The target is an ACT domain-containing protein from an unclassified Candidatus Micrarchaeota archaeon, possibly just one domain of it.

Target sequence: MPTVSMVVRKMLEEEPFIEDALEKGLINYTKLAHYLQERVEGEVGRKVEAPAILMALKRAGRSAREAGTANLDFSGCEIAVRGGVCEFNYRKTQGAIKAADSLFEVVDLAGGDILNVSYGNYEISVIVGEKLARQVGKKMEGEKLLSEAKKLSLLCVRFPKNIVGQVGFFSLITRALAWHGINIQETISTLTEFILVLNTKDAARAYDVLMELFSRKRSVGALE

Starting binder sequence: DPNEEILKKLAKMKFLMDVQEFLREARRKGLEDKKEIKKEIKKIYKKVMKQLMKALDLANDPDD

Computed backbone of the complex, before any changes:
Amino acid sequence: MPTVSMVVRKMLEEEPFIEDALEKGLINYTKLAHYLQERVEGEVGRKVEAPAILMALKRAGRSAREAGTANLDFSGCEIAVRGGVCEFNYRKTQGAIKAADSLFEVVDLAGGDILNVSYGNYEISVIVGEKLARQVGKKMEGEKLLSEAKKLSLLCVRFPKNIVGQVGFFSLITRALAWHGINIQETISTLTEFILVLNTKDAARAYDVLMELFSRKRSVGALE
Amino acid sequence: DPNEEILKKLAKMKFLMDVQEFLREARRKGLEDKKEIKKEIKKIYKKVMKQLMKALDLANDPDD
Repeated sequence: MPTVSMVVRKMLEEEPFIEDALEKGLINYTKLAHYLQERVEGEVGRKVEAPAILMALKRAGRSAREAGTANLDFSGCEIAVRGGVCEFNYRKTQGAIKAADSLFEVVDLAGGDILNVSYGNYEISVIVGEKLARQVGKKMEGEKLLSEAKKLSLLCVRFPKNIVGQVGFFSLITRALAWHGINIQETISTLTEFILVLNTKDAARAYDVLMELFSRKRSVGALE
Repeated sequence: DPNEEILKKLAKMKFLMDVQEFLREARRKGLEDKKEIKKEIKKIYKKVMKQLMKALDLANDPDD
């Protein structure tokens, strides 16, 4: 016969968004206990009072928090901040596509200039270093500018190739930033990089959050 | 409600992460069909919105 604690833990594992929100203090334990009550009683095979489920939820939340972070290995992850970034969005037309292709003529990507061009169904998004914004404007002159964002920064997380496919790695990063109220404007991902586009006002705090997160995971002995 | 705003931000980040995981997998498999990619991203959005709505129903109530 499964215990109440075993059943509750299983049910939380089946609802990872709710489990995550619970860990962040966003979910009412009493509401969740009542929500689960009939399901828990069905699995345990007897009547179970909501306070017993509440206690099991509190224990499960504590245990999951401790176990979940111990499985992720942040060895070899690097974080860099690159300020002075702008984003421009243009209506996608043949003219805009051709003009956007020419943007690679004015940047020194090998020298470290920032240029990212994304082609959606309806829009072309250009992310570029502020120093090159005037040159982008010249190349895209005549094209329909839909929006512009300035004072952006890139928070660049580089990770070893073996982290690709580790469940929860990116989710942990984005949850940490969300908890500190840091808005992510966009993300860009490559094979070994996860790049967060942020308002510059948030960049230093975001860096500190992720540095702390990565430092904790390196010390298994801290849990004893 | 500040708890709801945090939940909405959490859902946005989960959506972006799920889309990036899908796109990485699609690149590995050589999937280039834009209609199929768009269809799968829409499925991810619907799944995340369903999870968000459930979380909002269970959220802490600042008034009680």

Every structure and binding outcome here comes from prediction, not measurement.

The first mutant makes two changes to the binder: M to L at position 17 and Q to N at position 51. M17, in the first helix, only grazes the target's S171, while Q51, in the second, rests on the target's F17. Predicted binding is far better than that of the starting design, and both changes are kept.

The binder shifts, and L17 settles against the target's A178 while N51 stays on F17. Binder L10 also picks up the target's D20 and A21, and M13 reaches W179. A better-seated first helix may explain the gain, though neither change can be credited alone.

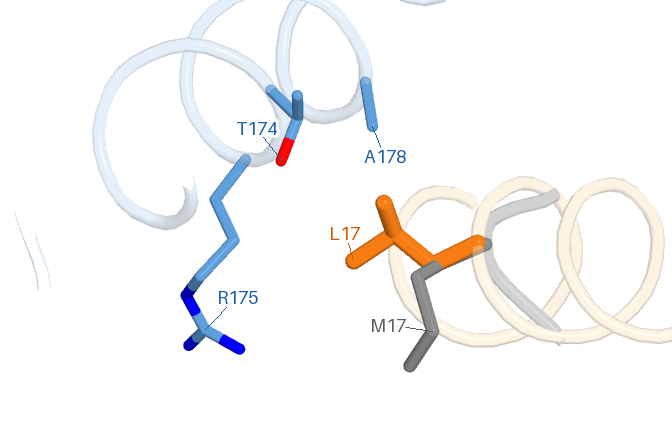
M to L at position 17 near the target's T174, R175 and A178, with the old binder laid onto the new pose, the old side chain gray, the new one orange and target residues blue. The close-ups each come from a single predicted structure, whose polar contacts are dashed; the text goes by what most predictions agree on, which may be fewer bonds.

Next come M to W at position 13, K to N at 14 and Q to L at 20. M13 lies against the target's R175, A178 and W179, K14 touches its F17 and forms a salt bridge with its D20, and Q20 meets its I184. Here's what the changes do in the model: they lower affinity sharply. No reliable pose emerges. Tryptophan may be too bulky for methionine's place, and asparagine cannot make a salt bridge.

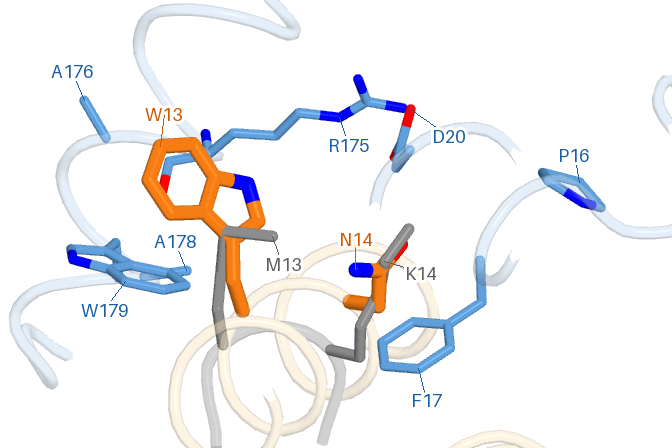
M to W at 13 and K to N at 14, with the target's F17, D20, R175, A178 and W179.

At position 60, in the binder's tail, N becomes K. The asparagine hydrogen-bonds to the backbone of the target's G25 and L26 and touches N28. The binder bearing this change is predicted to outperform the best design so far, and K60 stays. It keeps those hydrogen bonds and now lies along the target's loop from G25 to N28. With no salt bridge in sight, the benefit probably comes from lysine's long hydrocarbon stem.

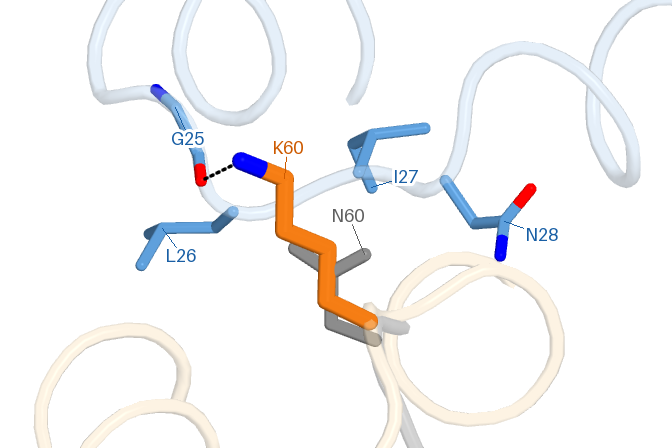
N to K at 60 beside the target's G25, L26, I27 and N28.

Near the start of the first helix, N changes to Y at position 3, where it touches the target's L26. Predicted binding is far worse than that of the best design so far. Tyrosine still meets L26, but the binder moves. Its L10 gains the target's K24 and loses D20, while K9 leaves W179 and K14 leaves F17. The large ring seems to push the helix out of place.

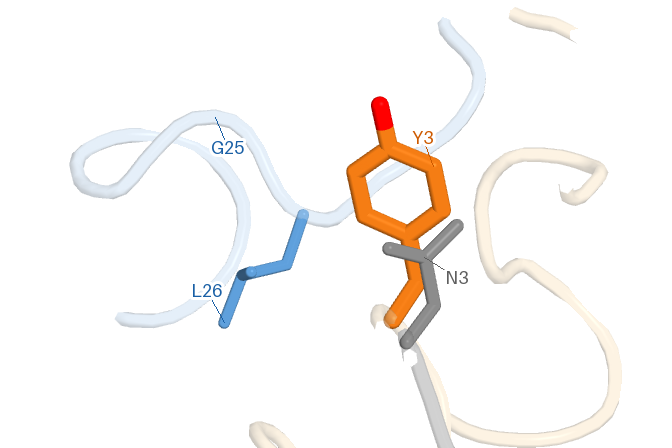
N to Y at 3 by the target's G25 and L26, with the old binder laid onto the new pose.

Another mutant combines N to Y at position 3 with K to R at 9 and E to Y at 32. N3 touches the target's L26, K9 leans on W179, and E32, in the loop between the binder's helices, brushes K144, L145 and L146. Together, the changes cut predicted affinity steeply. The model cannot place this binder with confidence. Y3 was costly alone, so this says little about the other two.

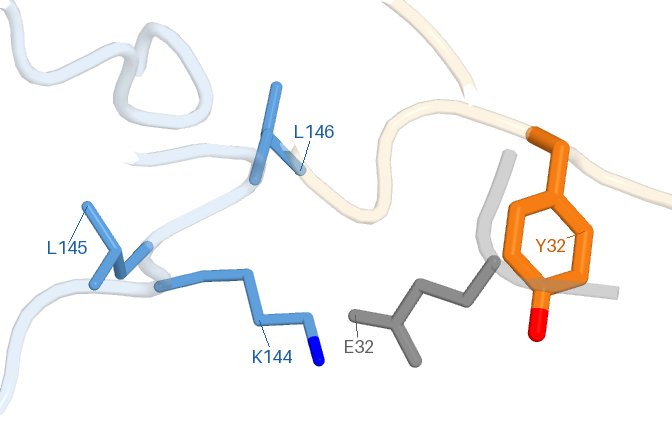
E to Y at 32 near the target's K144, L145 and L146, with the mutant laid onto the earlier pose.

D changes to G at position 57, late in the second helix, where the aspartate has only a glancing contact with the target's K31. This binder falls far short of the best design so far in predicted binding, and has no dependable pose. The contacts don't explain that. Glycine's flexibility might loosen the helix just before binder L58, which sits against the target's I27, K31, L32 and Y35.

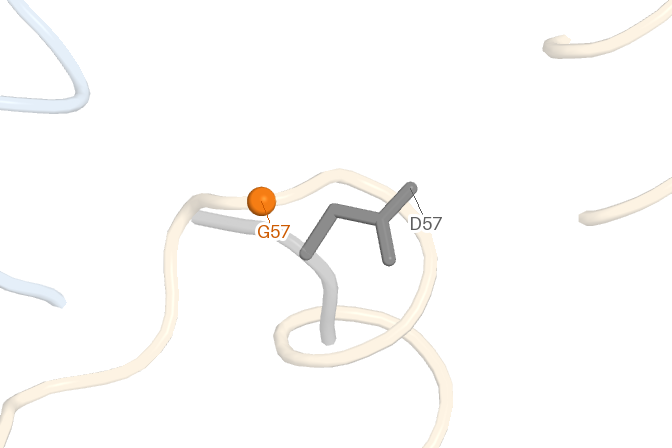
D to G at 57, with no target residue close enough to draw.

Now K changes to R at position 14, and A to V at 59. K14 touches the target's F17 and pairs with D20, close to the like-charged R175. The backbone of A59 hydrogen-bonds to the target's K31. Binding is predicted to be worse than that of the best design so far. The salt bridge and hydrogen bond both survive, and binder L7 and L10 even gain contact with F17 and K24, respectively. R14 packs less against D20, but the cause of the drop is unclear.

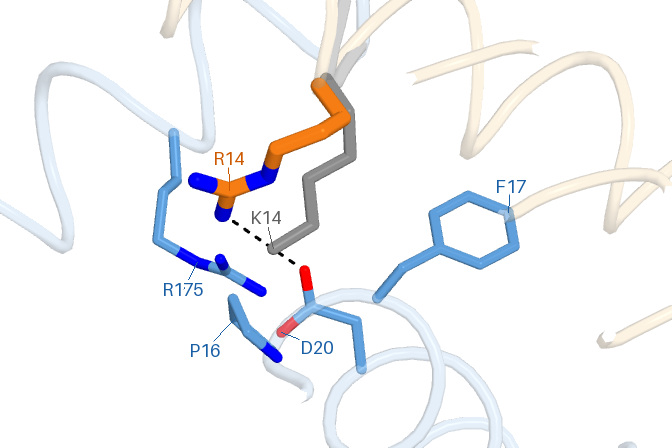
K to R at 14 among the target's P16, F17, D20 and R175.

Back at position 17, L changes to Q. The leucine rests on the target's A178. Here's the predicted effect: affinity falls a long way. Glutamine still reaches A178, but binder L10 loses the target's D20 and A21, and K14 loses F17. An alanine's methyl group offers an amide no hydrogen bond, so this spot likely needs a nonpolar side chain to hold the helix in place.

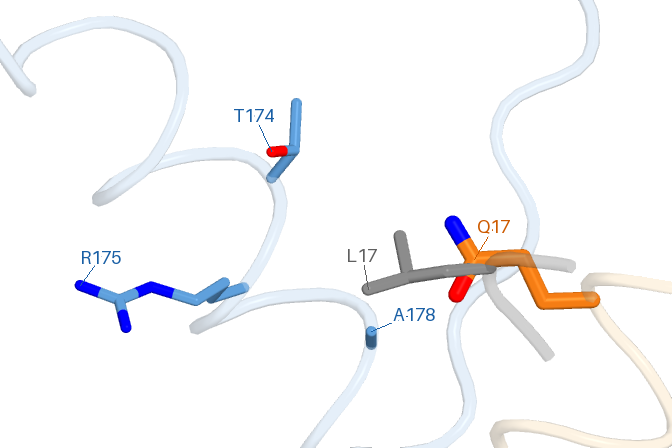
L to Q at 17 near the target's T174, R175 and A178.

The next changes are L to Q at position 10 and R to N at 28. L10 nestles among the target's F17, D20, A21 and W179, and R28 forms a salt bridge with its E123. The binder bearing both is predicted to underperform the best design so far by a wide margin.

The pose moves. Q10 keeps F17 and hydrogen-bonds to D20, but binder K14 loses both of those residues, and N28 finds no lasting partner. One new hydrogen bond is probably poor payment for the lost hydrophobic packing and salt bridges.

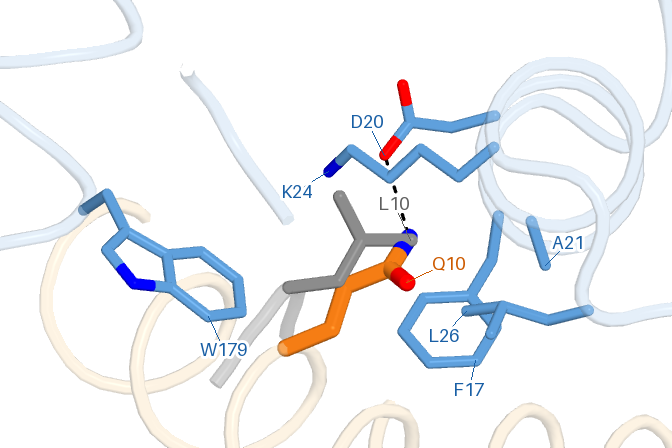
L to Q at 10 with the target's F17, D20, A21, K24, L26 and W179.

This mutant has K to R at position 9, M to L at 13 and L to A at 58. K9 touches the target's W179, M13 touches A178 and W179, and L58 fills the space among I27, K31, L32 and Y35. Modelled binding is much weaker than that of the best design so far, with no trustworthy pose. Alanine would leave much of L58's space empty, which makes it a plausible culprit, though it is not tested alone.

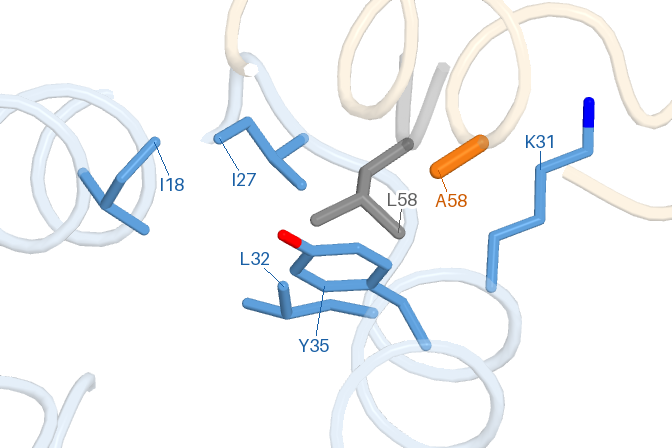
L to A at 58 amid the target's I18, I27, K31, L32 and Y35.

At position 59, A changes to E. The alanine's contribution is its backbone hydrogen bond to the target's K31. The change lowers predicted affinity drastically, and the model settles on no convincing pose. Glutamate has the same backbone, so the trouble presumably lies in fitting a larger, charged side chain beside the target's loop.

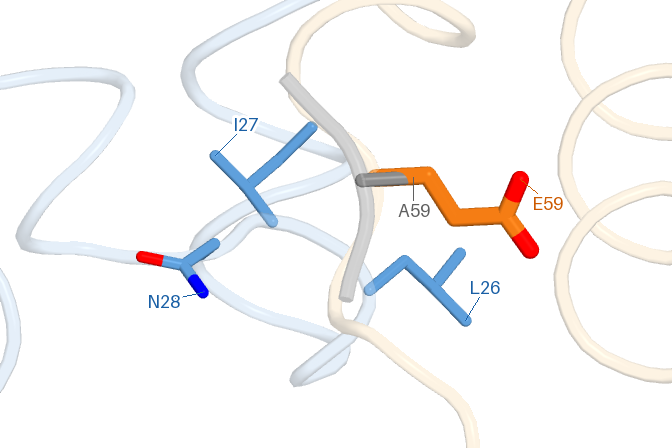
A to E at 59 next to the target's L26, I27 and N28.

Then come Q to K at position 20 and D to T at 61. Binder Q20 lies on the target's N183 and I184, and D61 forms a salt bridge with K31. In the prediction, this binder trails the best design so far badly.

K20 has no stable contact, and T61 hardly reaches K31. The binder shifts, gaining a hydrogen bond from its D64 to the target's N28, while its K9, L10 and K14 lose W179, D20 and F17, respectively. Giving up contacts at two distant sites may be what unseats it.

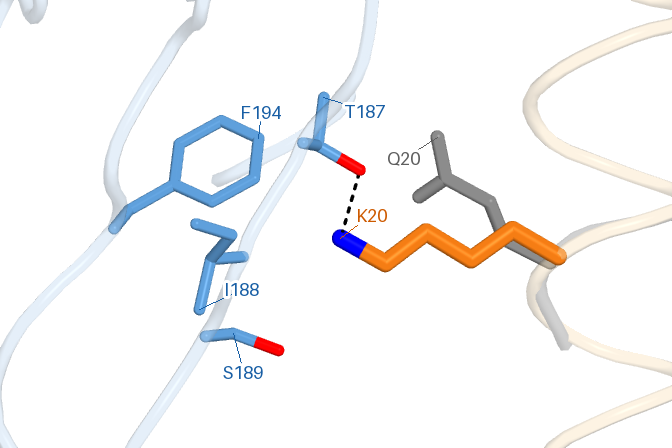
Q to K at 20 near the target's T187, I188, S189 and F194, with the old binder laid onto the new pose.

The following mutant changes I to G at position 6, K to R at 9 and K to Q at 29. I6 touches the target's L26, K9 rests on W179, and K29 has no consistent partner. Predicted binding is better than that of the best design so far, and all three changes carry forward.

R9 stays against W179 and adds a hydrogen bond to its backbone. G6 only skims L26 and W179, Q29 skims Y122, and binder N3 leaves L26. The new bond may help, as may reduced bulk near L26, but these effects can't be separated. R9 also appeared in mutants that lost their pose, so its company seems to matter.

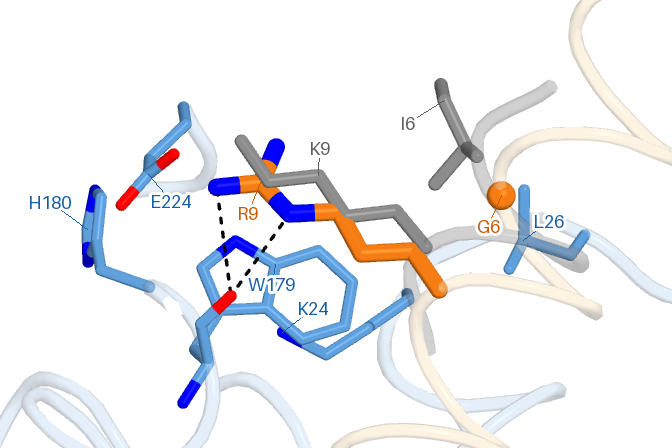
K to R at 9 and I to G at 6, with the target's K24, L26, W179 and H180.

Next are A to V at position 11, L to V at 16 and D to T at 57. A11 sits on the target's F17, L16 covers A178, G181 and N183, and D57 grazes K31. Here's what the model makes of them: affinity drops heavily. V11 and T57 keep their predecessors' contacts, but V16 comes away from the target. Binder Q20, E32 and L52 also lose I184, L146 and F17, respectively. Valine may be too short at 16, and all three replacements branch near the backbone, which helices tend to dislike.

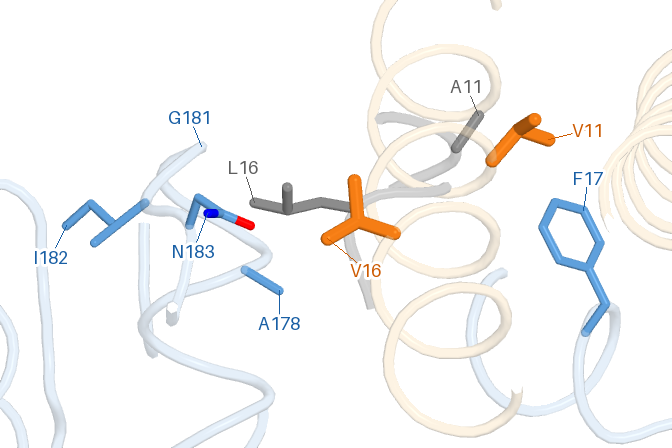
L to V at 16 and A to V at 11, with the target's F17, A178, G181 and N183.

Another mutant takes R to D at position 9, K to I at 14 and L to E at 16. R9 holds the target's W179, K14 meets F17 and pairs with D20, and L16 lies over A178, G181 and N183. The binder bearing these is predicted to do far worse than the best design so far.

D9 and E16 make no steady contact, and I14 keeps only F17. Binder Q20 loses the target's N183 and I184, and E32 loses its salt bridge to R91. The acids probably prefer water to these uncharged surfaces, and isoleucine cannot pair with D20.

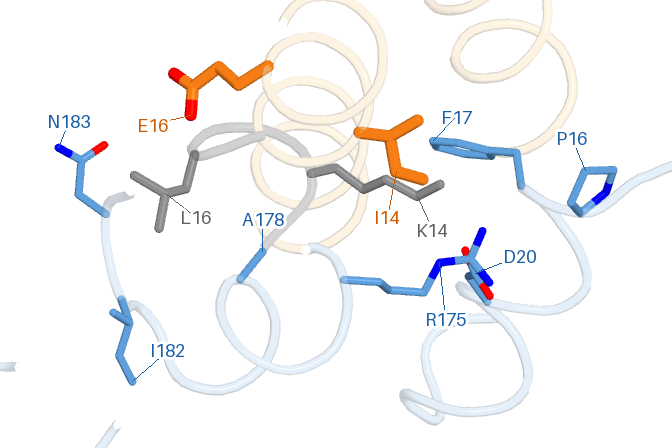
K to I at 14 and L to E at 16, with the target's F17, D20, R175, A178 and N183.

Now L changes to W at position 10, Q to V at 29 and K to Y at 54. L10 is surrounded by the target's F17, D20, A21, K24 and W179, while Q29 brushes Y122. K54 forms a salt bridge with the target's E15, packs against I18 and Y35, and hydrogen-bonds to Y35. Computed binding is far below that of the best design so far, and the pose is uncertain. Tryptophan may overfill leucine's niche, and tyrosine forfeits the charge pairing.

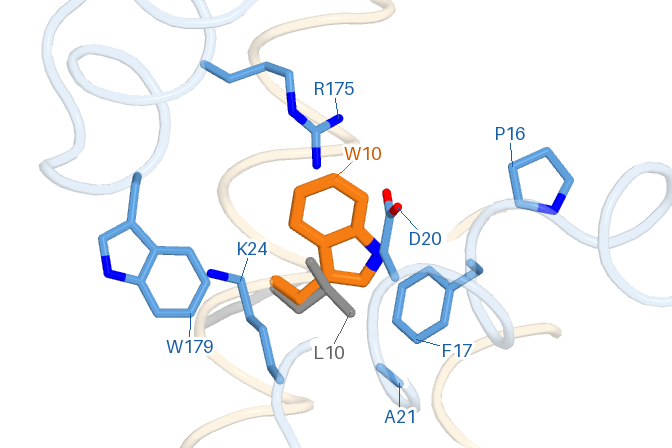
L to W at 10 among the target's F17, D20, A21, K24 and W179, with the mutant laid onto the earlier pose.

K to Q at position 14 comes with two returns to starting residues, L to M at 17 and K to N at 60. K14 meets the target's F17 and D20, L17 touches A178, and K60 runs along G25 to I27. These changes lower predicted affinity.

Q14 keeps F17 but loses the salt bridge, and binder L52 slips off F17. M17 touches the target's R175 and A178, and N60 still hydrogen-bonds to the loop's backbone. The decline fits lysine's earlier advantage at 60, though the other changes may contribute.

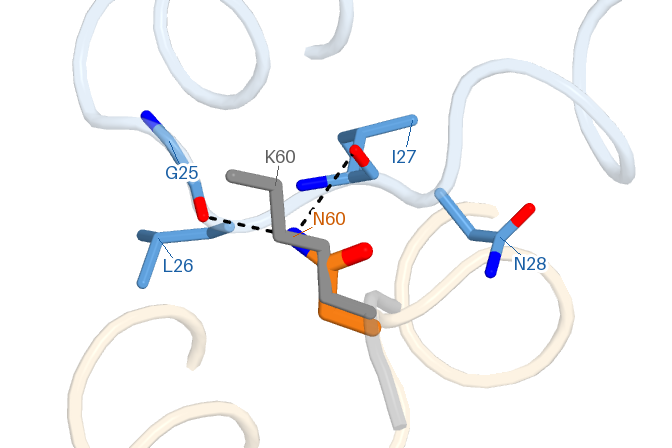
K to N at 60 beside the target's G25, L26, I27 and N28.

The best design overall carries G6, R9, L17, Q29, N51 and K60. It has a confidently modelled interface and is predicted to bind far better than the starting binder.

Final binder sequence: DPNEEGLKRLAKMKFLLDVQEFLREARRQGLEDKKEIKKEIKKIYKKVMKNLMKALDLAKDPDD

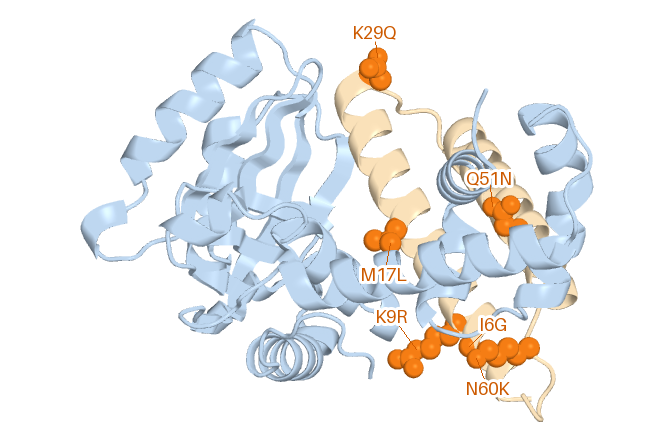
The final complex, with the target pale blue, the binder pale orange and side chains that differ from the start as orange spheres.

The predictions favor a binder that surrounds the target's F17, here with L10, A11, K14, N51, L52 and A55, and lays medium-sized hydrophobic residues (M13, L16 and L17) over the target's A178. They also favor a leucine at 58, filling the space by the target's I27, L32 and Y35. The evidence is most direct at 17, where glutamine alone is very costly.

Around that core, the favored binder matches charges: K14 with the target's D20, K54 with E15, R27 with E186, E32 with R91 and D61 with K31. R9 and K60 use long side chains to pack against the target's W179 and its G25 loop while hydrogen-bonding to backbone, and Q20 hydrogen-bonds to the target's N183. Many of these preferences rest on contacts or combined changes, so they are less certain.

The predictions argue against tyrosine at binder position 3, glycine at 57 and glutamate at 59. More tentatively, they discourage tryptophan at 10 or 13, shrinking the leucines at 16 and 58, putting polar side chains at 10 or 16, and replacing the lysine at 14.